Designing a minibinder for a biotin carboxyl carrier protein

A methionine in a target loop, next to a lysine, marks this site on the biotin carboxyl carrier protein of acetyl-CoA carboxylase from [Eubacterium] infirmum. All structures and outcomes here are predicted, and none is measured.

Target: MEVKKRVKELIEIFETSGLSEMEFEADGLKLKLKKTCADTSSDMCEAVPSRPNAVSKAVKTESKTEEDESSKEYIKSLLVGTLYLAPNPESKPFVKVGSKVKEGETMCIIEAMKMMNELKAPYNLVVKNILQNDGDMVEFDQNIYEVERC

Starting binder: GGESLADLVARLRRLVRRNARRMPPTYLEGADFPLNVLEQFANGEIDDEEIAEDAIENLAAIFRKFKERLRSQ

The predicted pose of the binder on its target:
């Protein structure tokens, strides 16, 4: 595949999103953006969020589901690539459920672009769950760990 | 014109930079890596097209997610 052609496609993706500068109206093609931003209040329909926790809360009284919004945080991948939970195949994982991790400590590696990219804790945290397996392919912004800030 | 790969990559970096205040920090951090790779490829420091293609795929994923994030707000 020709790399130059692919880079042109990336530029198009960015520009068609209306991110070029301030959604400048000089383009004339930004009519839709104006309409969705200022004009109509009918888009409130899709702002219906996500009350999913209210629905499936017909719950079994397992005392595990209290922290619905304030303490649920996720560590997400910054890259599309292969996830490694340990520094080497024979090594212990960087973290496990219950691990306390300080800001800046490595939690996993994402291999992308033939490089090993360390994912570091963005704050002091406790690992509550591991949502992906060693060797899995992960996408950008994919949840890898469920954590609780400490 | 200015159709060189290096020119296109430079334009792409400027687009990201101009929108930096609207992007979550993790998106900016994630984009910096593949942009550096593409610059090295355009400079001839990296010859492997697979690495350049992977960098492109990473940027595409970020841009699509950012676009979807803006549309859902």
């Amino acid at each position: 595949m020709e790399v130059k052609k692919r880079v042109k496609e990336l530029i198009e993706i960015f520009e068609t999103s209306g991110l070029s500068e301030m959604e400048f109206e000089a383009d004339g093609l930004k009519l839709k953006l104006k309409k969705t931003c200022a004009d109509t209040s009918s888009d409130m329909c899709e702002a219906v969020p996500s009350r999913p926790n209210a629905v499936s809360k017909a719950v079994k009284t397992e005392s595990k589901t209290e922290e619905d919004e304030s303490s649920k945080e996720y560590i997400k991948s910054l890259l599309v690539g292969t996830l490694y939970l340990a520094p080497n195949p024979e090594s212990k994982p960087f973290v496990k459920v219950g691990s306390k991790v300080k800001e800046g400590e490595t939690m996993c590696i994402i291999e992308a672009m033939k490089m090993m990219n360390e994912l570091k804790a963005p704050y002091n945290l406790v690992v509550k769950n591991i949502l992906q397996n060693d060797g899995d392919m992960v996408e950008f912004d994919q949840n890898i760990y469920e954590v609780e800030r400490c | 014109g200015g159709e060189s790969l290096a020119d296109l990559v430079a334009r792409l970096r400027r687009l990201v930079r101009r929108n930096a205040r609207r992007m979550p920090p993790t998106y900016l951090e994630g984009a910096d890596f593949p942009l550096n790779v593409l610059e090295q490829f355009a400079n001839g420091e990296i010859d492997d097209e697979e690495i350049a293609e992977d960098a492109i795929e990473n940027l595409a994923a970020i841009f699509r997610k950012f676009k979807e994030r803006l549309r859902s707000q």

The three-helix binder meets that methionine, M113, along with the target's F140 and its helical face from V3 to F14. Mutations are always in the binder, and each trial is judged against the running best, initially the starting design.

Problem: Are R22H, P34A, V37E and F66M together predicted to make the binder stickier?

Solution: No, about equally sticky. In helix 1, H22 gains target M22. In helix 2, A34 nearly loses target M113, while E37 keeps it and adds M115. In helix 3, M66 retains target L19. Gains and losses may cancel.

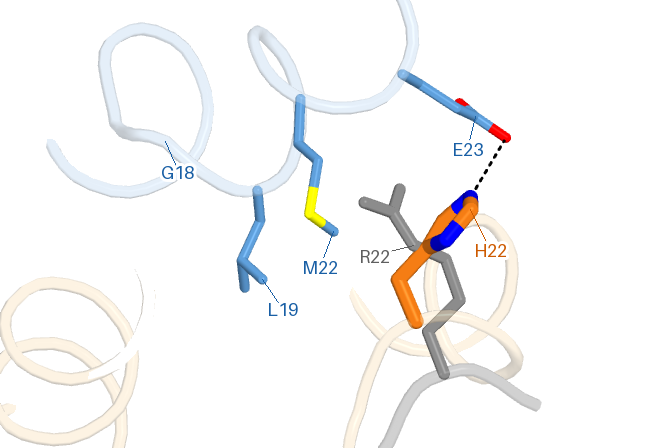
R22H near target L19 and M22, with the old side chain gray, the new one orange and target residues blue. Throughout, dashed lines are the polar contacts of just the one model drawn; a bond that most other predictions lack is treated as absent in the text.

Problem: Would you expect D54E to destabilise the complex?

Solution: No, predicted stability stays about the same. Either acid in helix 3 hydrogen-bonds to the backbone of target M113. The longer glutamate adds target A112, but binder F33 loses target M115 and N117.

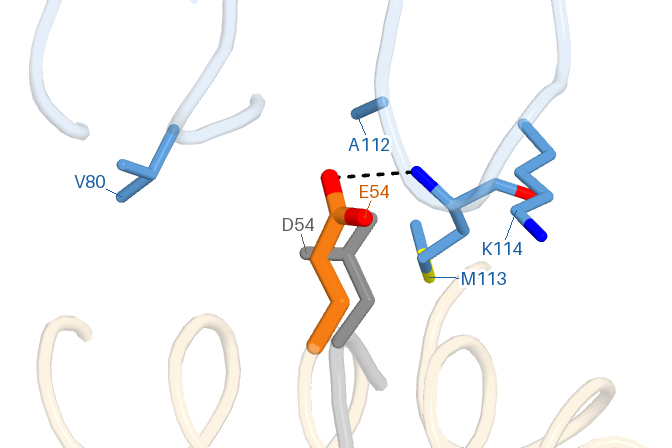
D54E beside target A112 and M113.

Problem: Do N58M and K67L strengthen the modelled hold on the target?

Solution: No, predicted binding weakens. In helix 3, N58 hydrogen-bonds to target V80's backbone and K67 lies against target S17. The variant cannot be placed reliably. Methionine lacks the amide for that bond, a plausible but unisolated cause.

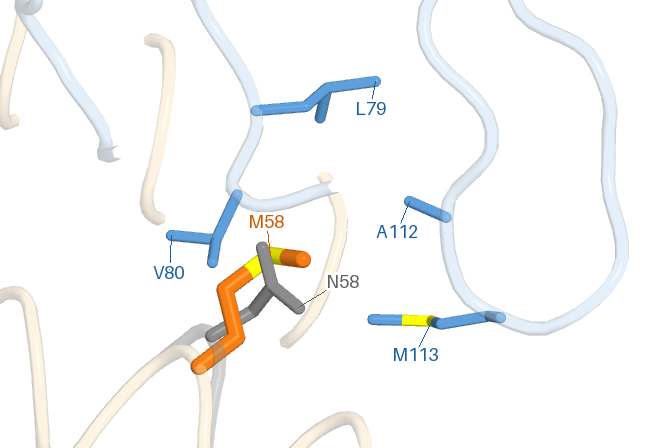
N58M near target L79 and V80.

Problem: Is the F33M, E53M variant expected to bind less well than the running best?

Solution: No, it is predicted to bind better, and both mutations carry forward. In helix 2, M33 keeps target M113, M115 and N117 but releases L79. In helix 3, M53 settles against target E2, V3 and R6, which glutamate only grazes. Flexible nonpolar chains may fit better, though neither earns separate credit.

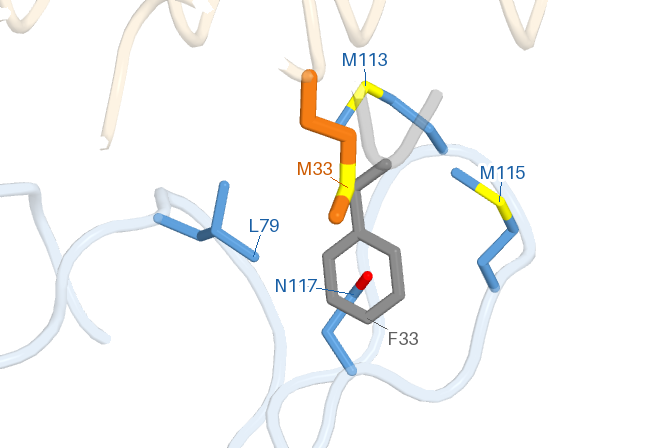
F33M among target L79, M113, M115 and N117.

Problem: Are L12E, L15F, D54E and A61T predicted to make the binder stickier?

Solution: No, far less sticky, and no dependable pose emerges. In helix 1, L12 covers target L10 and I11, and L15 covers I11, F14 and E15. In helix 3, A61 only brushes target V80 and F140. D54E is neutral in the earlier trial, so suspicion falls elsewhere, especially on burying E12's charge against nonpolar residues.

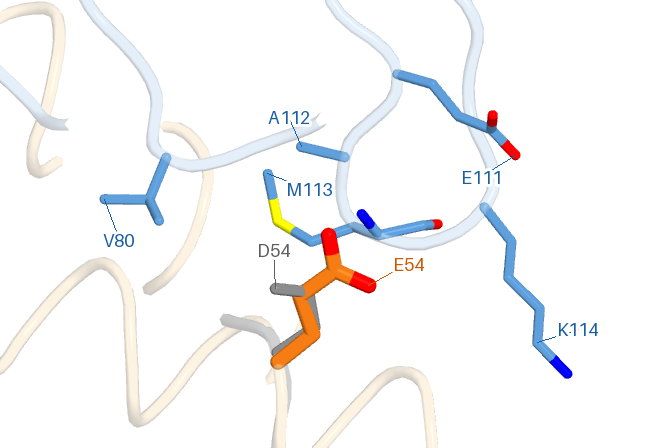
D54E near target A112 and M113, with the variant laid onto the earlier design's pose.

Problem: Would you expect G30V and M33T to destabilise the complex?

Solution: Yes, it is likely destabilised. V30 gains a firmer contact with target L78, but the shorter T33 loses target N117, and binder E29 leaves L78. Both new residues are beta-branched, which may also strain helix 2.

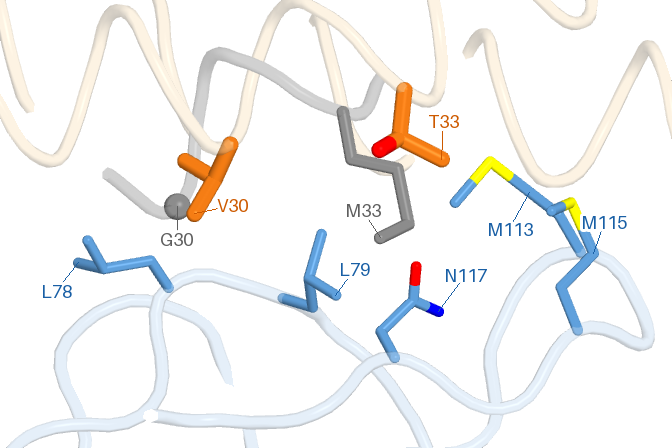
M33T and G30V near target L78, M113, M115 and N117.

Problem: Does K67I strengthen the modelled hold?

Solution: Yes, predicted binding strengthens, and I67 carries forward. Late in helix 3, the running best's lysine hardly reaches target S17, whereas isoleucine rests on both I13 and S17. This nonpolar packing seems to outweigh binder M53's loss of target E2.

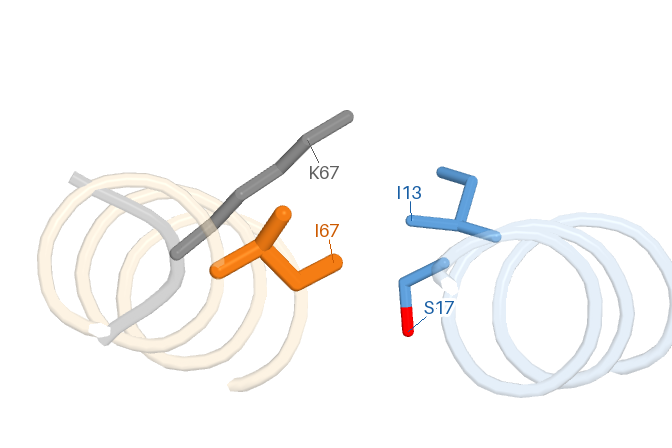
K67I beside target I13 and S17.

Problem: Is the R21L, F63Y variant expected to bind less well than the running best?

Solution: Yes, less well. Position 21 in helix 1 has no lasting target contact either way. In helix 3, F63 sits on target L10 and F14, while Y63 trades L10 for I13 and S17, and binder I67 loses S17. The added hydroxyl may suit this nonpolar spot poorly, though R21L could contribute.

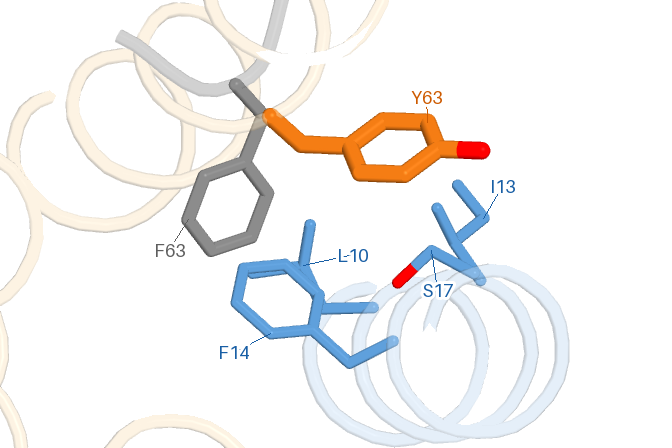
F63Y among target L10, I13, F14 and S17.

Problem: Is N19Q predicted to make the binder stickier?

Solution: No, far less sticky. The longer amide in helix 1 keeps target F14 and adds L19, yet binder T26 and E29 both leave target L78. Helix 2 may be displaced, although the contacts hardly explain so large a drop.

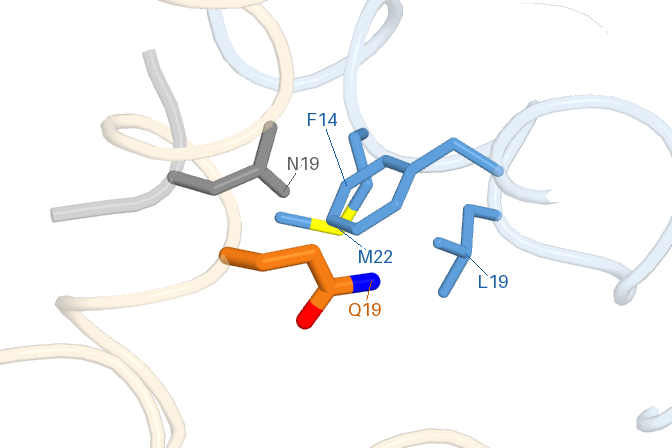
N19Q near target F14 and L19.

Problem: Would you expect K65A to destabilise the complex?

Solution: Yes, it is likely destabilised. Both residues touch target F140 from helix 3, so the contacts leave this unexplained. Lysine may cover more of the ring, or its charge may suit nearby target D141.

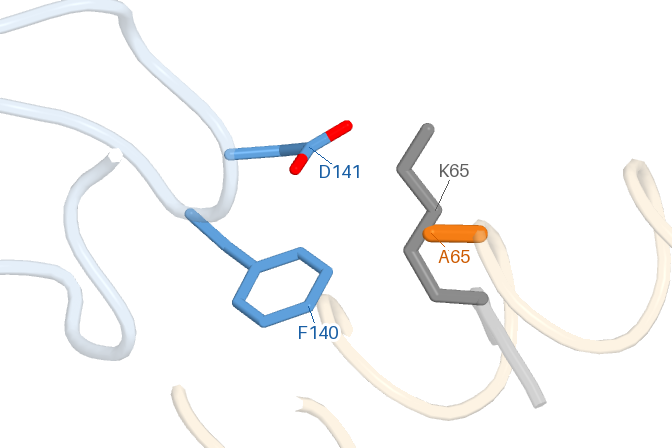
K65A beside target F140 and D141.

Problem: Do L8W and R11K strengthen the modelled hold?

Solution: No, predicted binding stays roughly where it was. In helix 1, W8 meets the same target K4, K8 and I11 as leucine. K11 loses arginine's salt bridge to target E15 and nearly loses I11. The larger ring brings no evident benefit.

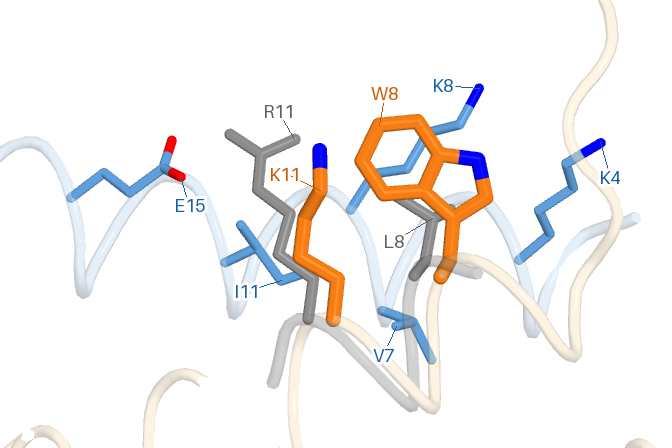
L8W and R11K facing target K4, K8, I11 and E15.

Problem: Is the R71H variant expected to bind less well than the running best?

Solution: No, about as well. Near the end of helix 3, neither side chain holds a persistent target contact, which probably explains the tolerance.

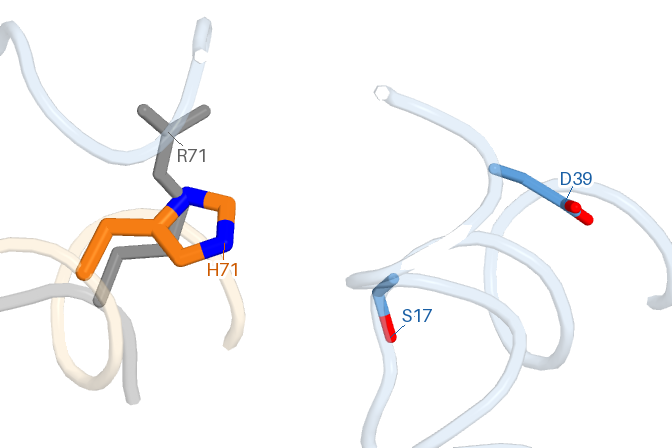
R71H with target S17 and D39.

Problem: Is R11K alone predicted to make the binder stickier?

Solution: No, about equally sticky. Lysine stays on target I11 but gives up the salt bridge to E15, suggesting that this charge pair contributes little.

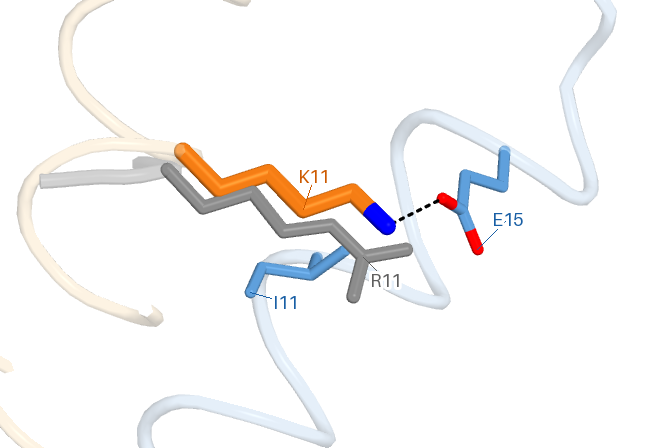
R11K near target I11 and E15.

Problem: Would you expect N58Q and A60E to destabilise the complex?

Solution: No, it is likely stabilised, and both helix 3 mutations carry forward. Q58 preserves the hydrogen bond to target V80's backbone and extends to M113. Where alanine only skims target L10, E60 leans on it and forms a salt bridge with R6. Either gain could be responsible.

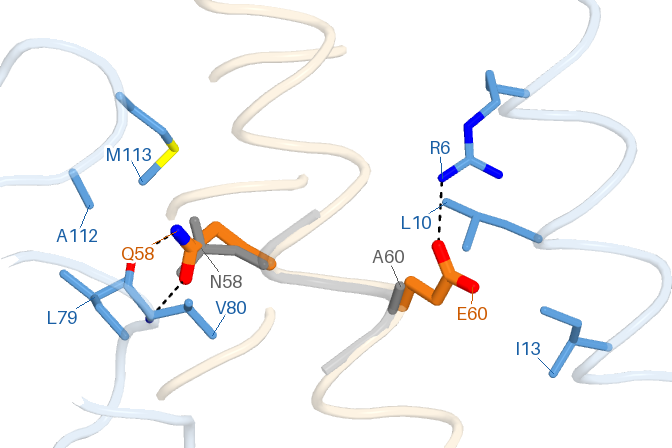
N58Q and A60E near target R6, L10, V80 and M113.

Problem: Do L15M, T26H, E57D and A61I strengthen the modelled hold?

Solution: Yes, predicted binding strengthens, and all four carry forward. M15 keeps leucine's target partners I11, F14 and E15. In helix 2, H26 replaces glancing contacts with packing on target K76 and F140 and a hydrogen bond to D141. D57 pairs with target R6, which glutamate does not, and I61 lies more fully on target F140. Binder M33 shifts from target M113 toward L78 and L79. The credit cannot be divided.

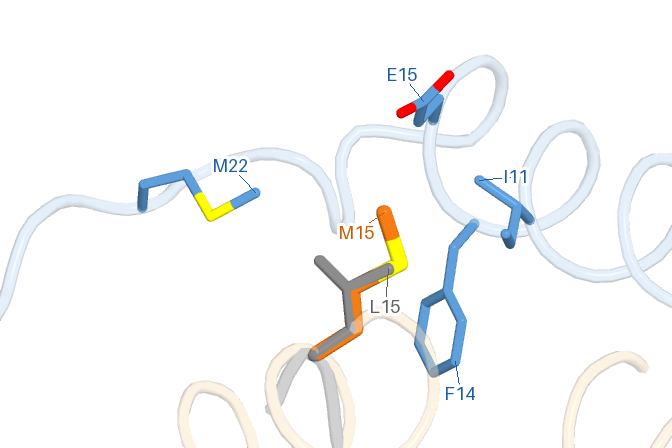
L15M near target I11, F14 and E15, with the old binder laid onto the new pose.

Problem: Is the M33F, Q58N variant expected to bind less well than the running best?

Solution: Yes, far less well. Both mutations restore starting residues. F33 loses target L78, and N58 keeps its bond to target V80 but loses packing on L79, V80 and M113. The longer amide and flexible methionine may matter together or singly.

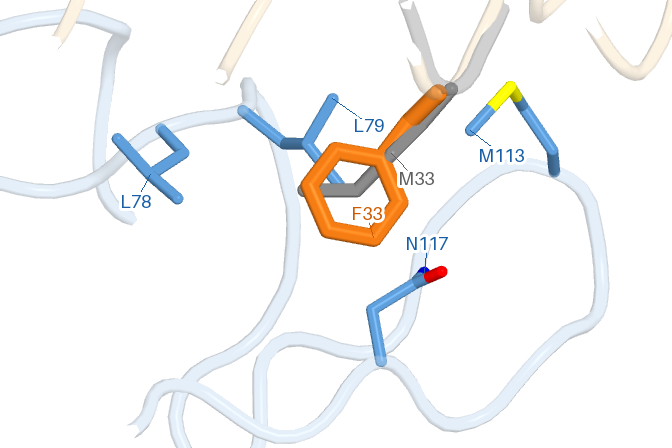
M33F among target L78, L79, M113 and N117.

The best design overall carries L15M, T26H, F33M, E53M, E57D, N58Q, A60E, A61I and K67I. It is predicted to bind far better than the start, with a confidently modelled interface.

Final binder: GGESLADLVARLRRMVRRNARRMPPHYLEGADMPLNVLEQFANGEIDDEEIAMDAIDQLEIIFRKFIERLRSQ

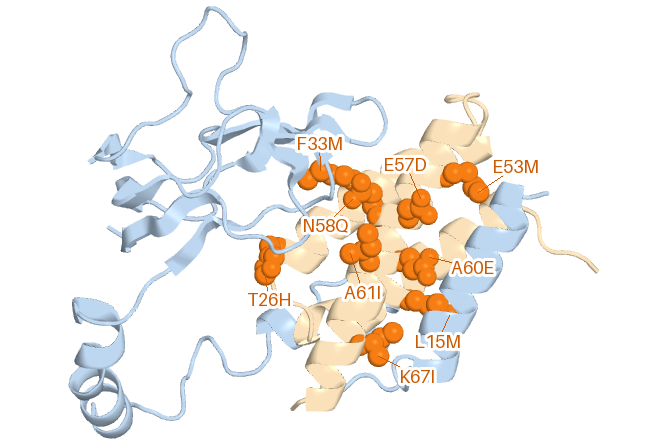
The final complex, with the target pale blue, the binder pale orange and side chains that differ from the start as orange spheres.

The predictions favor nonpolar cover for the target's helix, from binder L12, M15, M53, I56, F63 and I67, with acids at 57 and 60 facing target R6. Around target L79, V80 and M113, they favor methionine at binder 33 and backbone hydrogen bonds from an acid at 54 and glutamine at 58. At target F140 and D141, they favor binder H26, I61 and K65. Many of these preferences come from grouped mutations and remain inferences, while binder positions 8, 11 and 71 tolerate the swaps tried.

The clearest changes to avoid are lengthening binder N19 to glutamine and trimming K65 to alanine. Less certainly, the predictions disfavor charge at 12, a hydroxyl at 63, beta-branching at 30 and 33, and losing the amide at 58.